# Designing a minibinder for ribonuclease VapC

The target is ribonuclease VapC from Actinomycetes.

Target sequence: MTLAVVDASVLAAFYAVDDSRRARIAERLSIGDTLFAPAHLDVEIVSALRGMALGIPELDRIVPEALAHLARFPIRRMPLSPLLNRAWELRDNLTVYDAAYVALAERLNAVLVTCDAKLANASGPECTFEQIA

Starting binder sequence: MSNKTNEELLKEWREELELTFRNSPFREKILKKFEEVVKLFEGDDLRDPAVQARMDELIDEVIVEVAKEEAKQ

Co-folded model of the target and the binder:
């Protein structure tokens, strides 16, 4: 059992009812690792679900349940302030949103679990990635 | 705003940590350090948002400290 940081791409894919990775994500989140995310995770998930619902109107109906699940699912939200300097250092390689996940994973010596291949292959991060494809 | 007593708020913090670290071999260490943080806030009103922010900060520092120690294993 290890520490893991989970990014928005994993949770957005999990809540998208037709994503082919959903079963693999459910299994990965169930293996008993201690899960963390930066404090902006929740707003990113809302934003991602909003974007998906523009293309898949059926998601509008399930989003309230998804957000309730997100609020109670055991992922520890960690403050952003300690992450800012490292996120700034990564600014040429990553979006600030992604850099916060990397900074947290480095700070905790945790694996960063992501569905985003571009993030998983980025130069600059010093953390270990686990990509769910 | 919260109608909760200090004891109810501490119970919620404790339960959240217990859930987060439920499968961690470091669960007992985290909870022990949490109780040390609680002692620093004896006499404070935990409904006060500034007090809550200070407590959350110290708890998060404990988590980072333990995570760094355990990464060496």
């Amino acid at each position: 059992m290890t520490l893991a940081v989970v990014d928005a791409s994993v949770l957005a894919a999990f809540y998208a009812v037709d994503d082919s990775r959903r079963a693999r994500i459910a299994e990965r989140l169930s293996i008993g690792d201690t899960l963390f995310a930066p404090a902006h995770l929740d707003v990113e998930i809302v934003s991602a679900l909003r974007g998906m619902a523009l293309g898949i109107p059926e998601l509008d109906r399930i989003v309230p349940e998804a957000l309730a699940h997100l609020a109670r699912f055991p992922i520890r939200r960690m403050p952003l302030s300690p992450l800012l300097n490292r996120a700034w250092e990564l600014r040429d390689n990553l979006t600030v949103y992604d850099a916060a996940y990397v900074a947290l994973a480095e700070r905790l010596n945790a694996v960063l679990v992501t569905c985003d291949a571009k993030l998983a292959n980025a130069s600059g991060p010093e953390c270990t990635f686990e990509q769910i494809a | 705003m919260s109608n909760k007593t200090n004891e109810e708020l501490l119970k919620e913090w404790r339960e959240e940590l217990e859930l987060t670290f439920r499968n961690s071999p470091f669960r007992e260490k985290i909870l022990k350090k949490f109780e040390e943080v609680v002692k620093l806030f004896e006499g404070d009103d935990l409904r006060d948002p500034a007090v809550q922010a200070r407590m959350d900060e110290l708890i998060d520092e404990v988590i980072v400290e333990v995570a760094k120690e355990e990464a060496k294993q």

Every structure and binding effect here is a computed prediction, and none has been measured.

## The binder's helices and connecting loop

Would Glu16→Gln/Leu17→Met/Phe21→Lys make the binder better? Probably not; predicted binding is worse than for the starting design, our first reference. There, the binder's first helix brushes the target's Arg76 with Glu16 and Leu17, and rests Phe21 on the target's Thr34 and Phe36. The variant cannot be placed reliably, perhaps because charged lysine is a poor substitute for a ring lying against another ring.

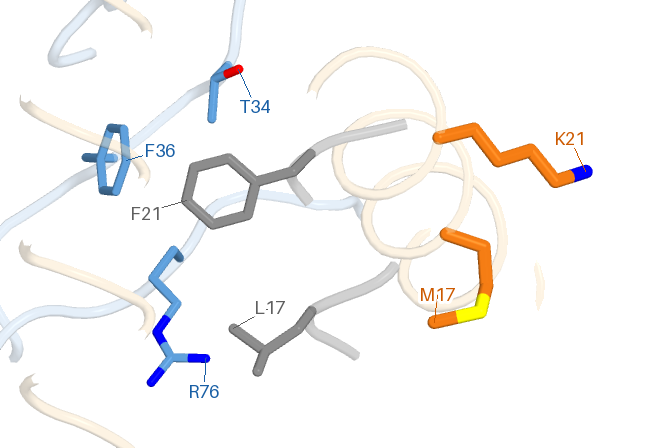
Leu17→Met and Phe21→Lys, overlaid on the reference pose near Thr34, Phe36 and Arg76, with old side chains gray, new ones orange and target residues blue. Each close-up shows one of several predicted models, with close polar atoms joined by dashes; the text goes by what most predictions agree on, which may be fewer bonds.

Hypothetically, would Arg22→Phe/Val64→Ile make binding worse or better? Worse, the prediction says. In the reference, loop residue Arg22 grazes the target's Pro74, and Val64, in the third helix, sits against the target's Arg107. Isoleucine adds only one carbon and might crowd that spot, but the variant's position is too uncertain to tell.

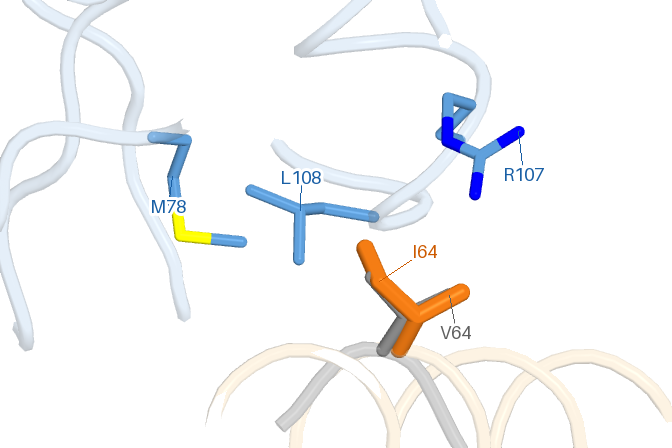
Val64→Ile near the target's Met78, Arg107 and Leu108.

Is this binder improved by Ile63→Lys/Val64→Glu/Ala71→Lys? It appears not; modelled binding worsens. These third-helix positions originally meet the target at Phe36 and Arg76, at Arg107, and at Asn109, respectively. No dependable arrangement emerges with all three charged. Glutamate beside an arginine sounds attractive, but burying charges where nonpolar side chains fit may cost more than it earns.

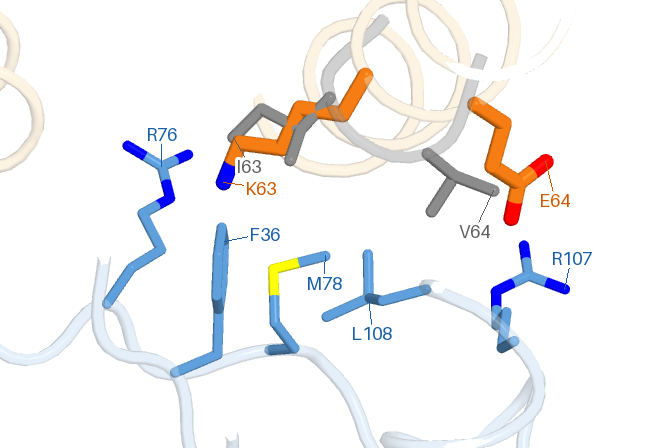
Ile63→Lys and Val64→Glu, overlaid on the reference pose by the target's Phe36, Arg76, Met78 and Arg107.

How does Phe21→Tyr/Ile63→Leu look for binding? Poor; it is expected to deteriorate. Both original residues lean on the target's Phe36, and the variant has no clear docking position. One change merely adds a hydroxyl and the other moves a branch, which suggests that this patch is particular about shape.

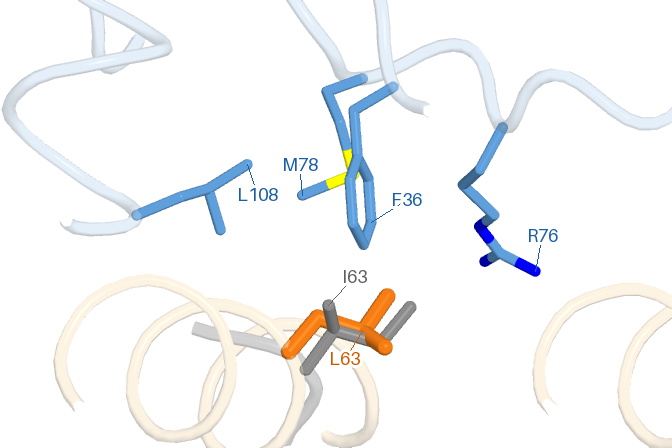
Ile63→Leu, overlaid on the reference pose among the target's Phe36, Arg76, Met78 and Leu108.

## Around the target's Arg76

Would Trp13→Glu/Glu61→Asp make the binder better? Probably, yes: predicted binding improves, and this becomes the reference. Neither original residue holds a steady contact. Now Glu13, in the first helix, forms a salt bridge with the target's Arg76, and Asp61, in the third, brushes the target's Arg107. The binder's Glu16 also pairs with Arg76, and its Ile63 reaches the target's Met78. Surrounding the arginine's positive charge with acids is a plausible source of the gain.

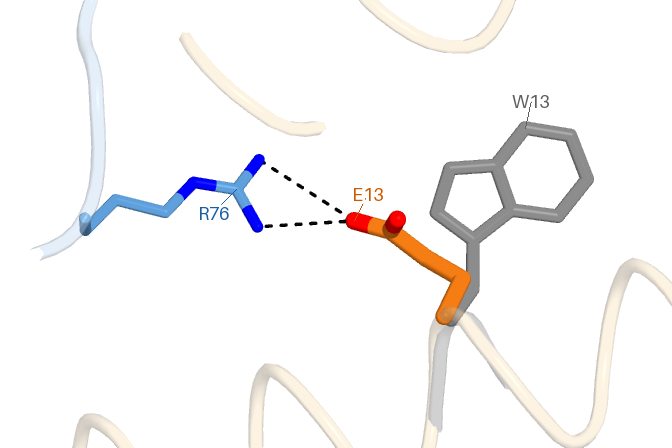
Trp13→Glu beside the target's Arg76.

Hypothetically, would Thr20→Val/Ile63→Lys/Val64→Glu weaken binding or strengthen it? Weaken it greatly, by prediction. The reference's Thr20 lightly touches the target's Thr34, Leu35 and Arg76, while Ile63 and Val64 lie against the stretch from Phe36 and Met78 to Arg107. The variant finds no convincing fit. The same two charges have now featured in two setbacks, making them the likelier cause.

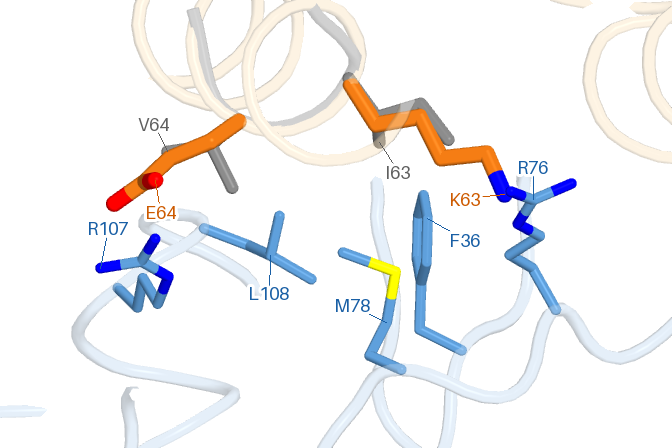
Ile63→Lys and Val64→Glu, superimposed on the reference pose near the target's Phe36, Arg76, Met78 and Arg107.

Is this binder improved by Arg22→Lys/Asp61→Glu? It appears not; computed binding worsens. Both charges are preserved, yet light contacts with the target's Pro74 and Arg107 vanish. The binder's Thr20 and Phe26 settle onto the target's Arg76 and Leu3, but Glu16 loses its salt bridge, Ile63 leaves the target's Met78, and Asn23 loses a hydrogen bond to the backbone of the target's Gly32. Small changes at the edge seem able to shift the whole interface.

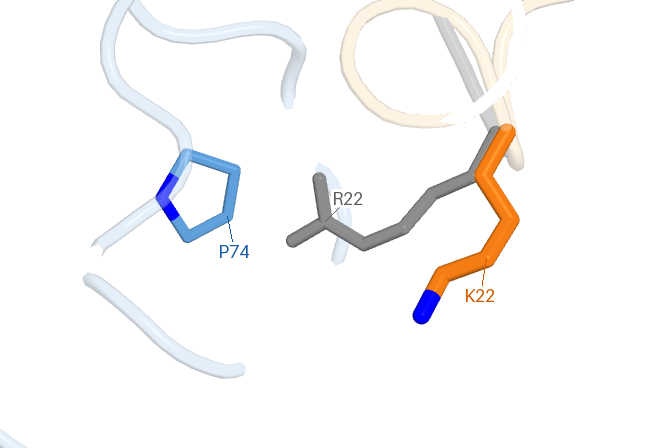
Arg22→Lys near the target's Pro74.

How does Thr20→Val/Ala71→Arg look for binding? Promising: it is predicted to improve, and both changes carry forward. Valine swaps threonine's hydroxyl for a methyl, and position 20 goes from glancing contacts to nestling against the target's Pro74 and Arg76. A proline ring and the carbon stem of an arginine plausibly suit that nonpolar surface. The binder's Arg71 meets the target's Asn109, as alanine did, so its share is unclear.

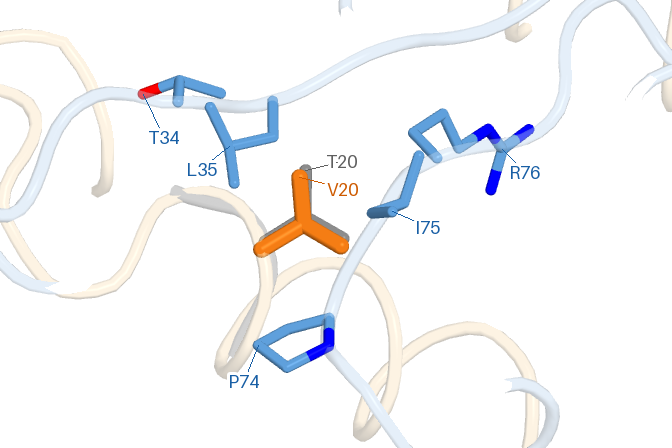
Thr20→Val among the target's Thr34, Leu35, Pro74 and Arg76.

## Along the target's Met78 to Pro82

Would Glu18→Lys/Asp60→Ser make the binder better? Probably, yes; modelled binding improves, giving a new reference. Position 18 has no lasting target contact either way. In the third helix, Ser60 gives up aspartate's salt bridge to the target's Arg76 but stays against Met78 and Pro79. Meanwhile the binder's Leu17 settles on Arg76, and its Glu57 hydrogen-bonds to the target's Ser81. With other acids already serving the arginine, a small neutral residue may fit better here.

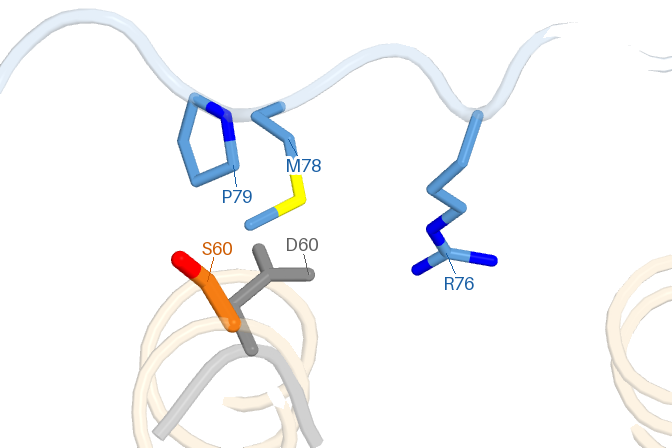
Asp60→Ser beside the target's Arg76, Met78 and Pro79.

Hypothetically, would Phe26→Met/Glu28→Asp/Glu57→Leu make binding worse or better? Better, as computed, and all three join the reference. In the second helix, flexible Met26 reaches the target's Leu3, which phenylalanine did not steadily touch, while position 28 remains out of contact. Leu57 gives up the hydrogen bond to the target's Ser81 and spans Pro79 and now Pro82. Either new hydrophobic contact could account for the gain.

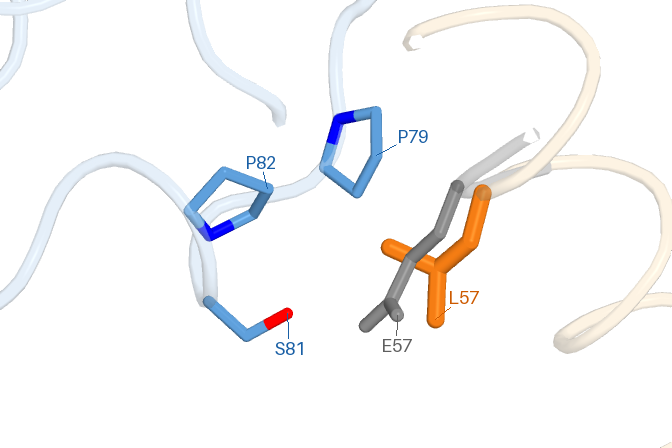
Glu57→Leu by the target's Pro79, Ser81 and Pro82.

## The binder's loop and the interface rim

Is this binder improved by Val20→Leu/Asn23→Tyr? It appears not; predicted binding worsens. Leu20 gains packing and a backbone hydrogen bond with the target's Thr34 but leaves Pro74, and the binder's Leu17 slips off the target's Arg76. Tyr23 covers the target's Met1 and Gly32 without asparagine's hydrogen bond to the Gly32 backbone. Larger side chains seem to trade away contacts that fitted well.

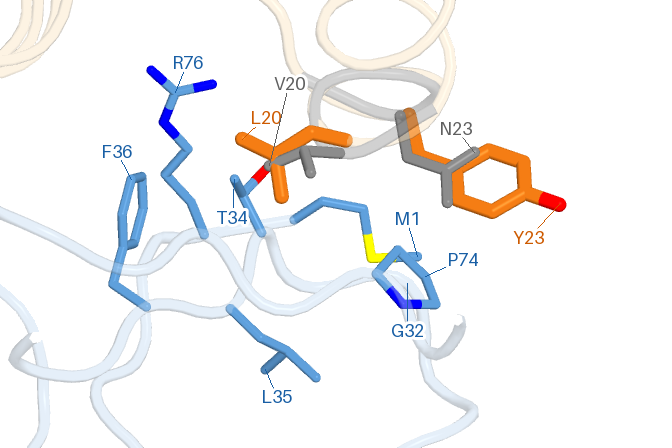
Val20→Leu and Asn23→Tyr near the target's Met1, Gly32, Thr34, Pro74 and Arg76.

How does Arg22→Glu/Ala67→Asp look for binding? Very poor; it is expected to deteriorate sharply. Glu22 loses arginine's light touch on the target's Pro74. Where alanine skimmed the target's Leu3 and Leu108, Asp67 presses a charge against Leu3, probably an unwelcome pairing. The binder's Met26 loses that leucine and Asn23 loses its hydrogen bond, although Arg71 gains one to the backbone of the target's Asn109.

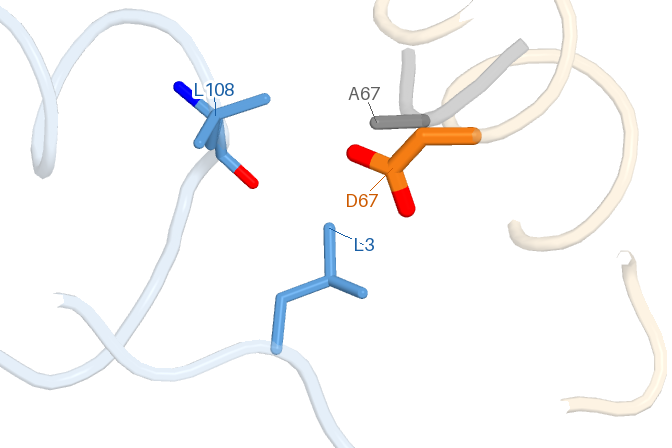
Ala67→Asp near the target's Leu3 and Leu108.

Would Leu57→Glu/Ser60→Asp/Arg71→Ala make the binder better? Probably not; restoring these starting residues looks worse in the model. Asp60 regains its salt bridge to the target's Arg76, Ala71 still meets Asn109, and the binder's Ala67 settles on the target's Leu108. But Glu57 leaves both prolines, and the binder's Leu17, Val20 and Ile63 each lose a packing contact. One salt bridge apparently cannot repay all that.

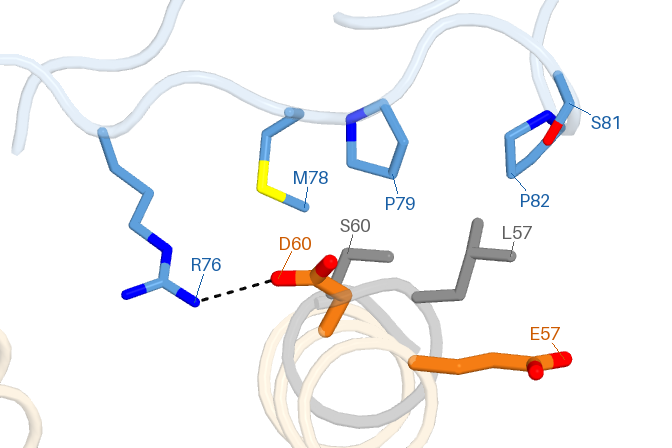
Ser60→Asp and Leu57→Glu along the target's Arg76, Met78, Pro79 and Pro82.

Hypothetically, would Leu19→Gln/Ala67→Gly make binding worse or better? Neither; the prediction is about the same, so the reference stands. In the first helix, Gln19 only grazes the target's Pro74, where leucine sat firmly, and Gly67 drops alanine's faint contacts. The binder's Arg71 gains a hydrogen bond to the backbone of the target's Leu108. The lost contacts may be minor, or this bond may offset them.

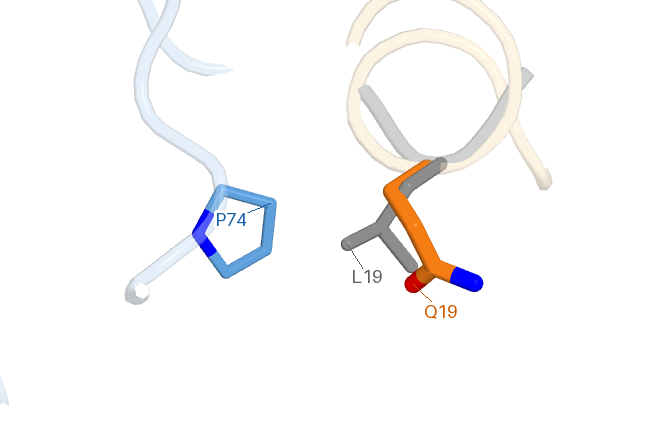
Leu19→Gln beside the target's Pro74.

Is this binder improved by Leu19→Arg/Phe21→Leu/Lys68→Tyr? It appears not; computed binding is much worse. Arg19 swaps the target's Pro74 for a hydrogen bond to the backbone of Arg72, and Tyr68 loses lysine's slight contact with Arg107. Leu21 loses the target's Phe36 and hardly reaches Thr34, while the binder's Asn23 loses its hydrogen bond. The missing ring is a strong suspect, since every variant replacing Phe21 has fared worse.

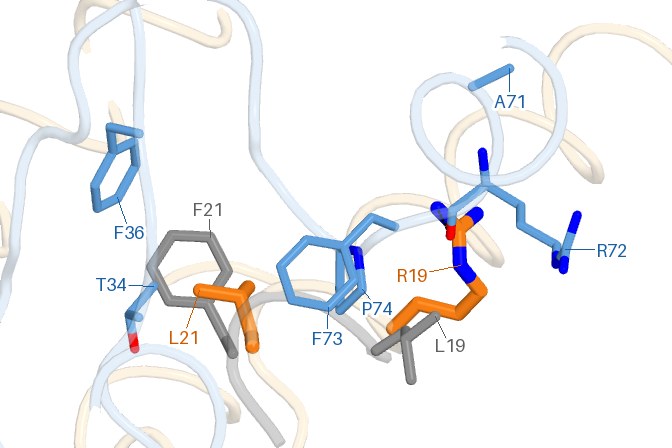
Leu19→Arg and Phe21→Leu near the target's Thr34, Phe36, Arg72 and Pro74.

## The target's Arg76 and nearby prolines

How does Lys11→Gln/Glu16→Gln/Gln52→Arg look for binding? Unremarkable, with predicted binding about unchanged, and the reference stays. Positions 11 and 52 make no steady target contact before or after. Gln16 replaces the salt bridge to the target's Arg76 with a hydrogen bond, which may be enough while the binder's Glu13 supplies a charge.

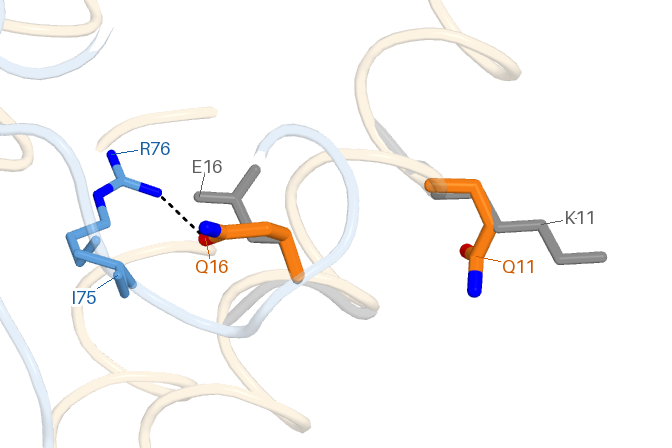
Glu16→Gln and Lys11→Gln, with the target's Ile75 and Arg76.

Would Ser60→Ile/Val64→Tyr make the binder better? Probably not; it looks far worse in the prediction. The reference's compact serine and valine lie against the target's Met78, Pro79 and Arg107. The variant cannot be positioned with any certainty, possibly because the added bulk holds the third helix off the surface.

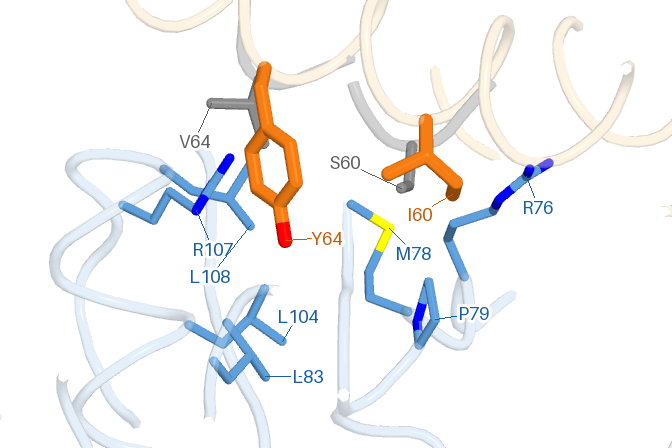
Val64→Tyr and Ser60→Ile by the target's Met78, Pro79, Arg107 and Leu108.

Hypothetically, would Leu57→Phe/Ser60→Asp hurt binding or help it? Hurt it badly, according to the model. Leucine and serine together cover the target's Met78, Pro79 and Pro82, whereas the variant has no trustworthy placement. Aspartate did fit at 60 in earlier designs, so it may be especially awkward with a bulky ring one helical turn away.

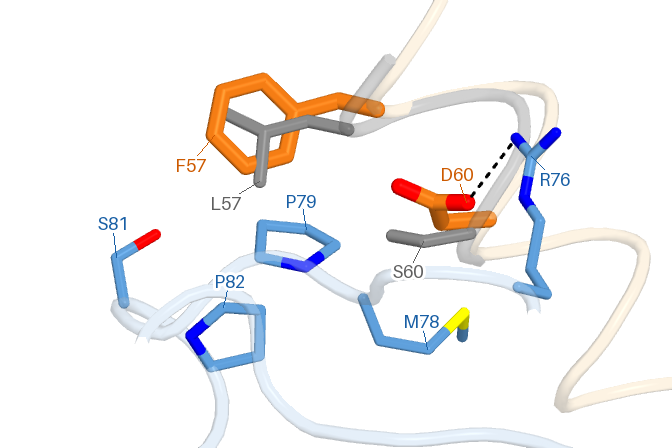
Ser60→Asp and Leu57→Phe near the target's Arg76, Met78, Pro79 and Pro82.

Is this binder improved by Glu13→Tyr/Leu57→Phe? It appears not; expected binding worsens. Phe57 keeps both proline contacts, so the ring can be accommodated. Tyr13 and Ser60 hydrogen-bond to the target's Arg76, but the salt bridges from positions 13 and 16 disappear, as does Leu17's packing. The weakened grip on that arginine is a likely explanation.

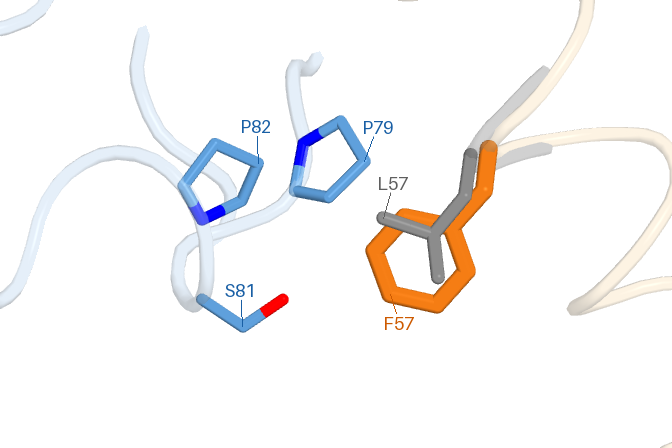
Leu57→Phe against the target's Pro79, Ser81 and Pro82.

## What VapC wants from a binder

The best design carries Trp13→Glu/Glu18→Lys/Thr20→Val/Phe26→Met/Glu28→Asp/Glu57→Leu/Asp60→Ser/Glu61→Asp/Ala71→Arg. It is predicted to bind far better than the starting design, with a confidently modelled interface.

Final sequence: MSNKTNEELLKEEREELKLVFRNSPMRDKILKKFEEVVKLFEGDDLRDPAVQARMDLLISDVIVEVAKEERKQ

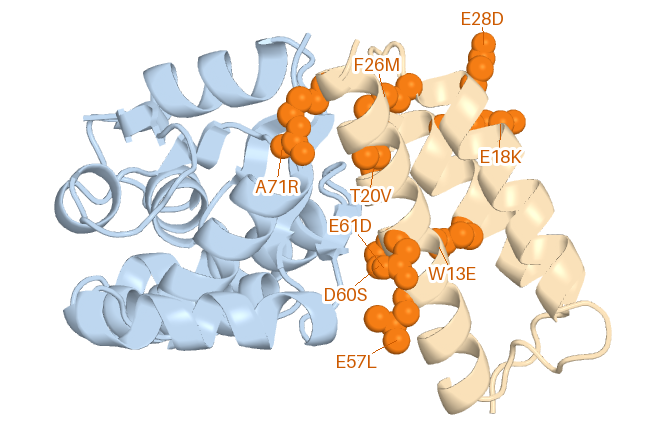
The final complex, with the target pale blue, the binder pale orange and side chains that differ from the start as orange spheres.

The predictions favor building around the target's Arg76. The binder's Glu13, Glu16 and Asp56 form salt bridges with it, while Leu17, Val20 and Ile63 pack against it. A neutral hydrogen-bonding residue seems acceptable at 16.

Around that center, they favor closely fitted nonpolar side chains: Phe21 and Ile63 on the target's Phe36, Val20 on Pro74, Met26 on Leu3, Leu57 on Pro79 and Pro82, and Val64 on Arg107. They also favor a small neutral residue at binder position 60, Asn23 for its bond to the target's Gly32 backbone, and Arg71 beside the target's Asn109.

They disfavor charges at binder positions 63, 64 and 67, extra bulk at 57, 60 and 64, and replacing Phe21 or Arg22. Since every variant combines changes, these preferences are inferences, and they are firmest where several variants agree.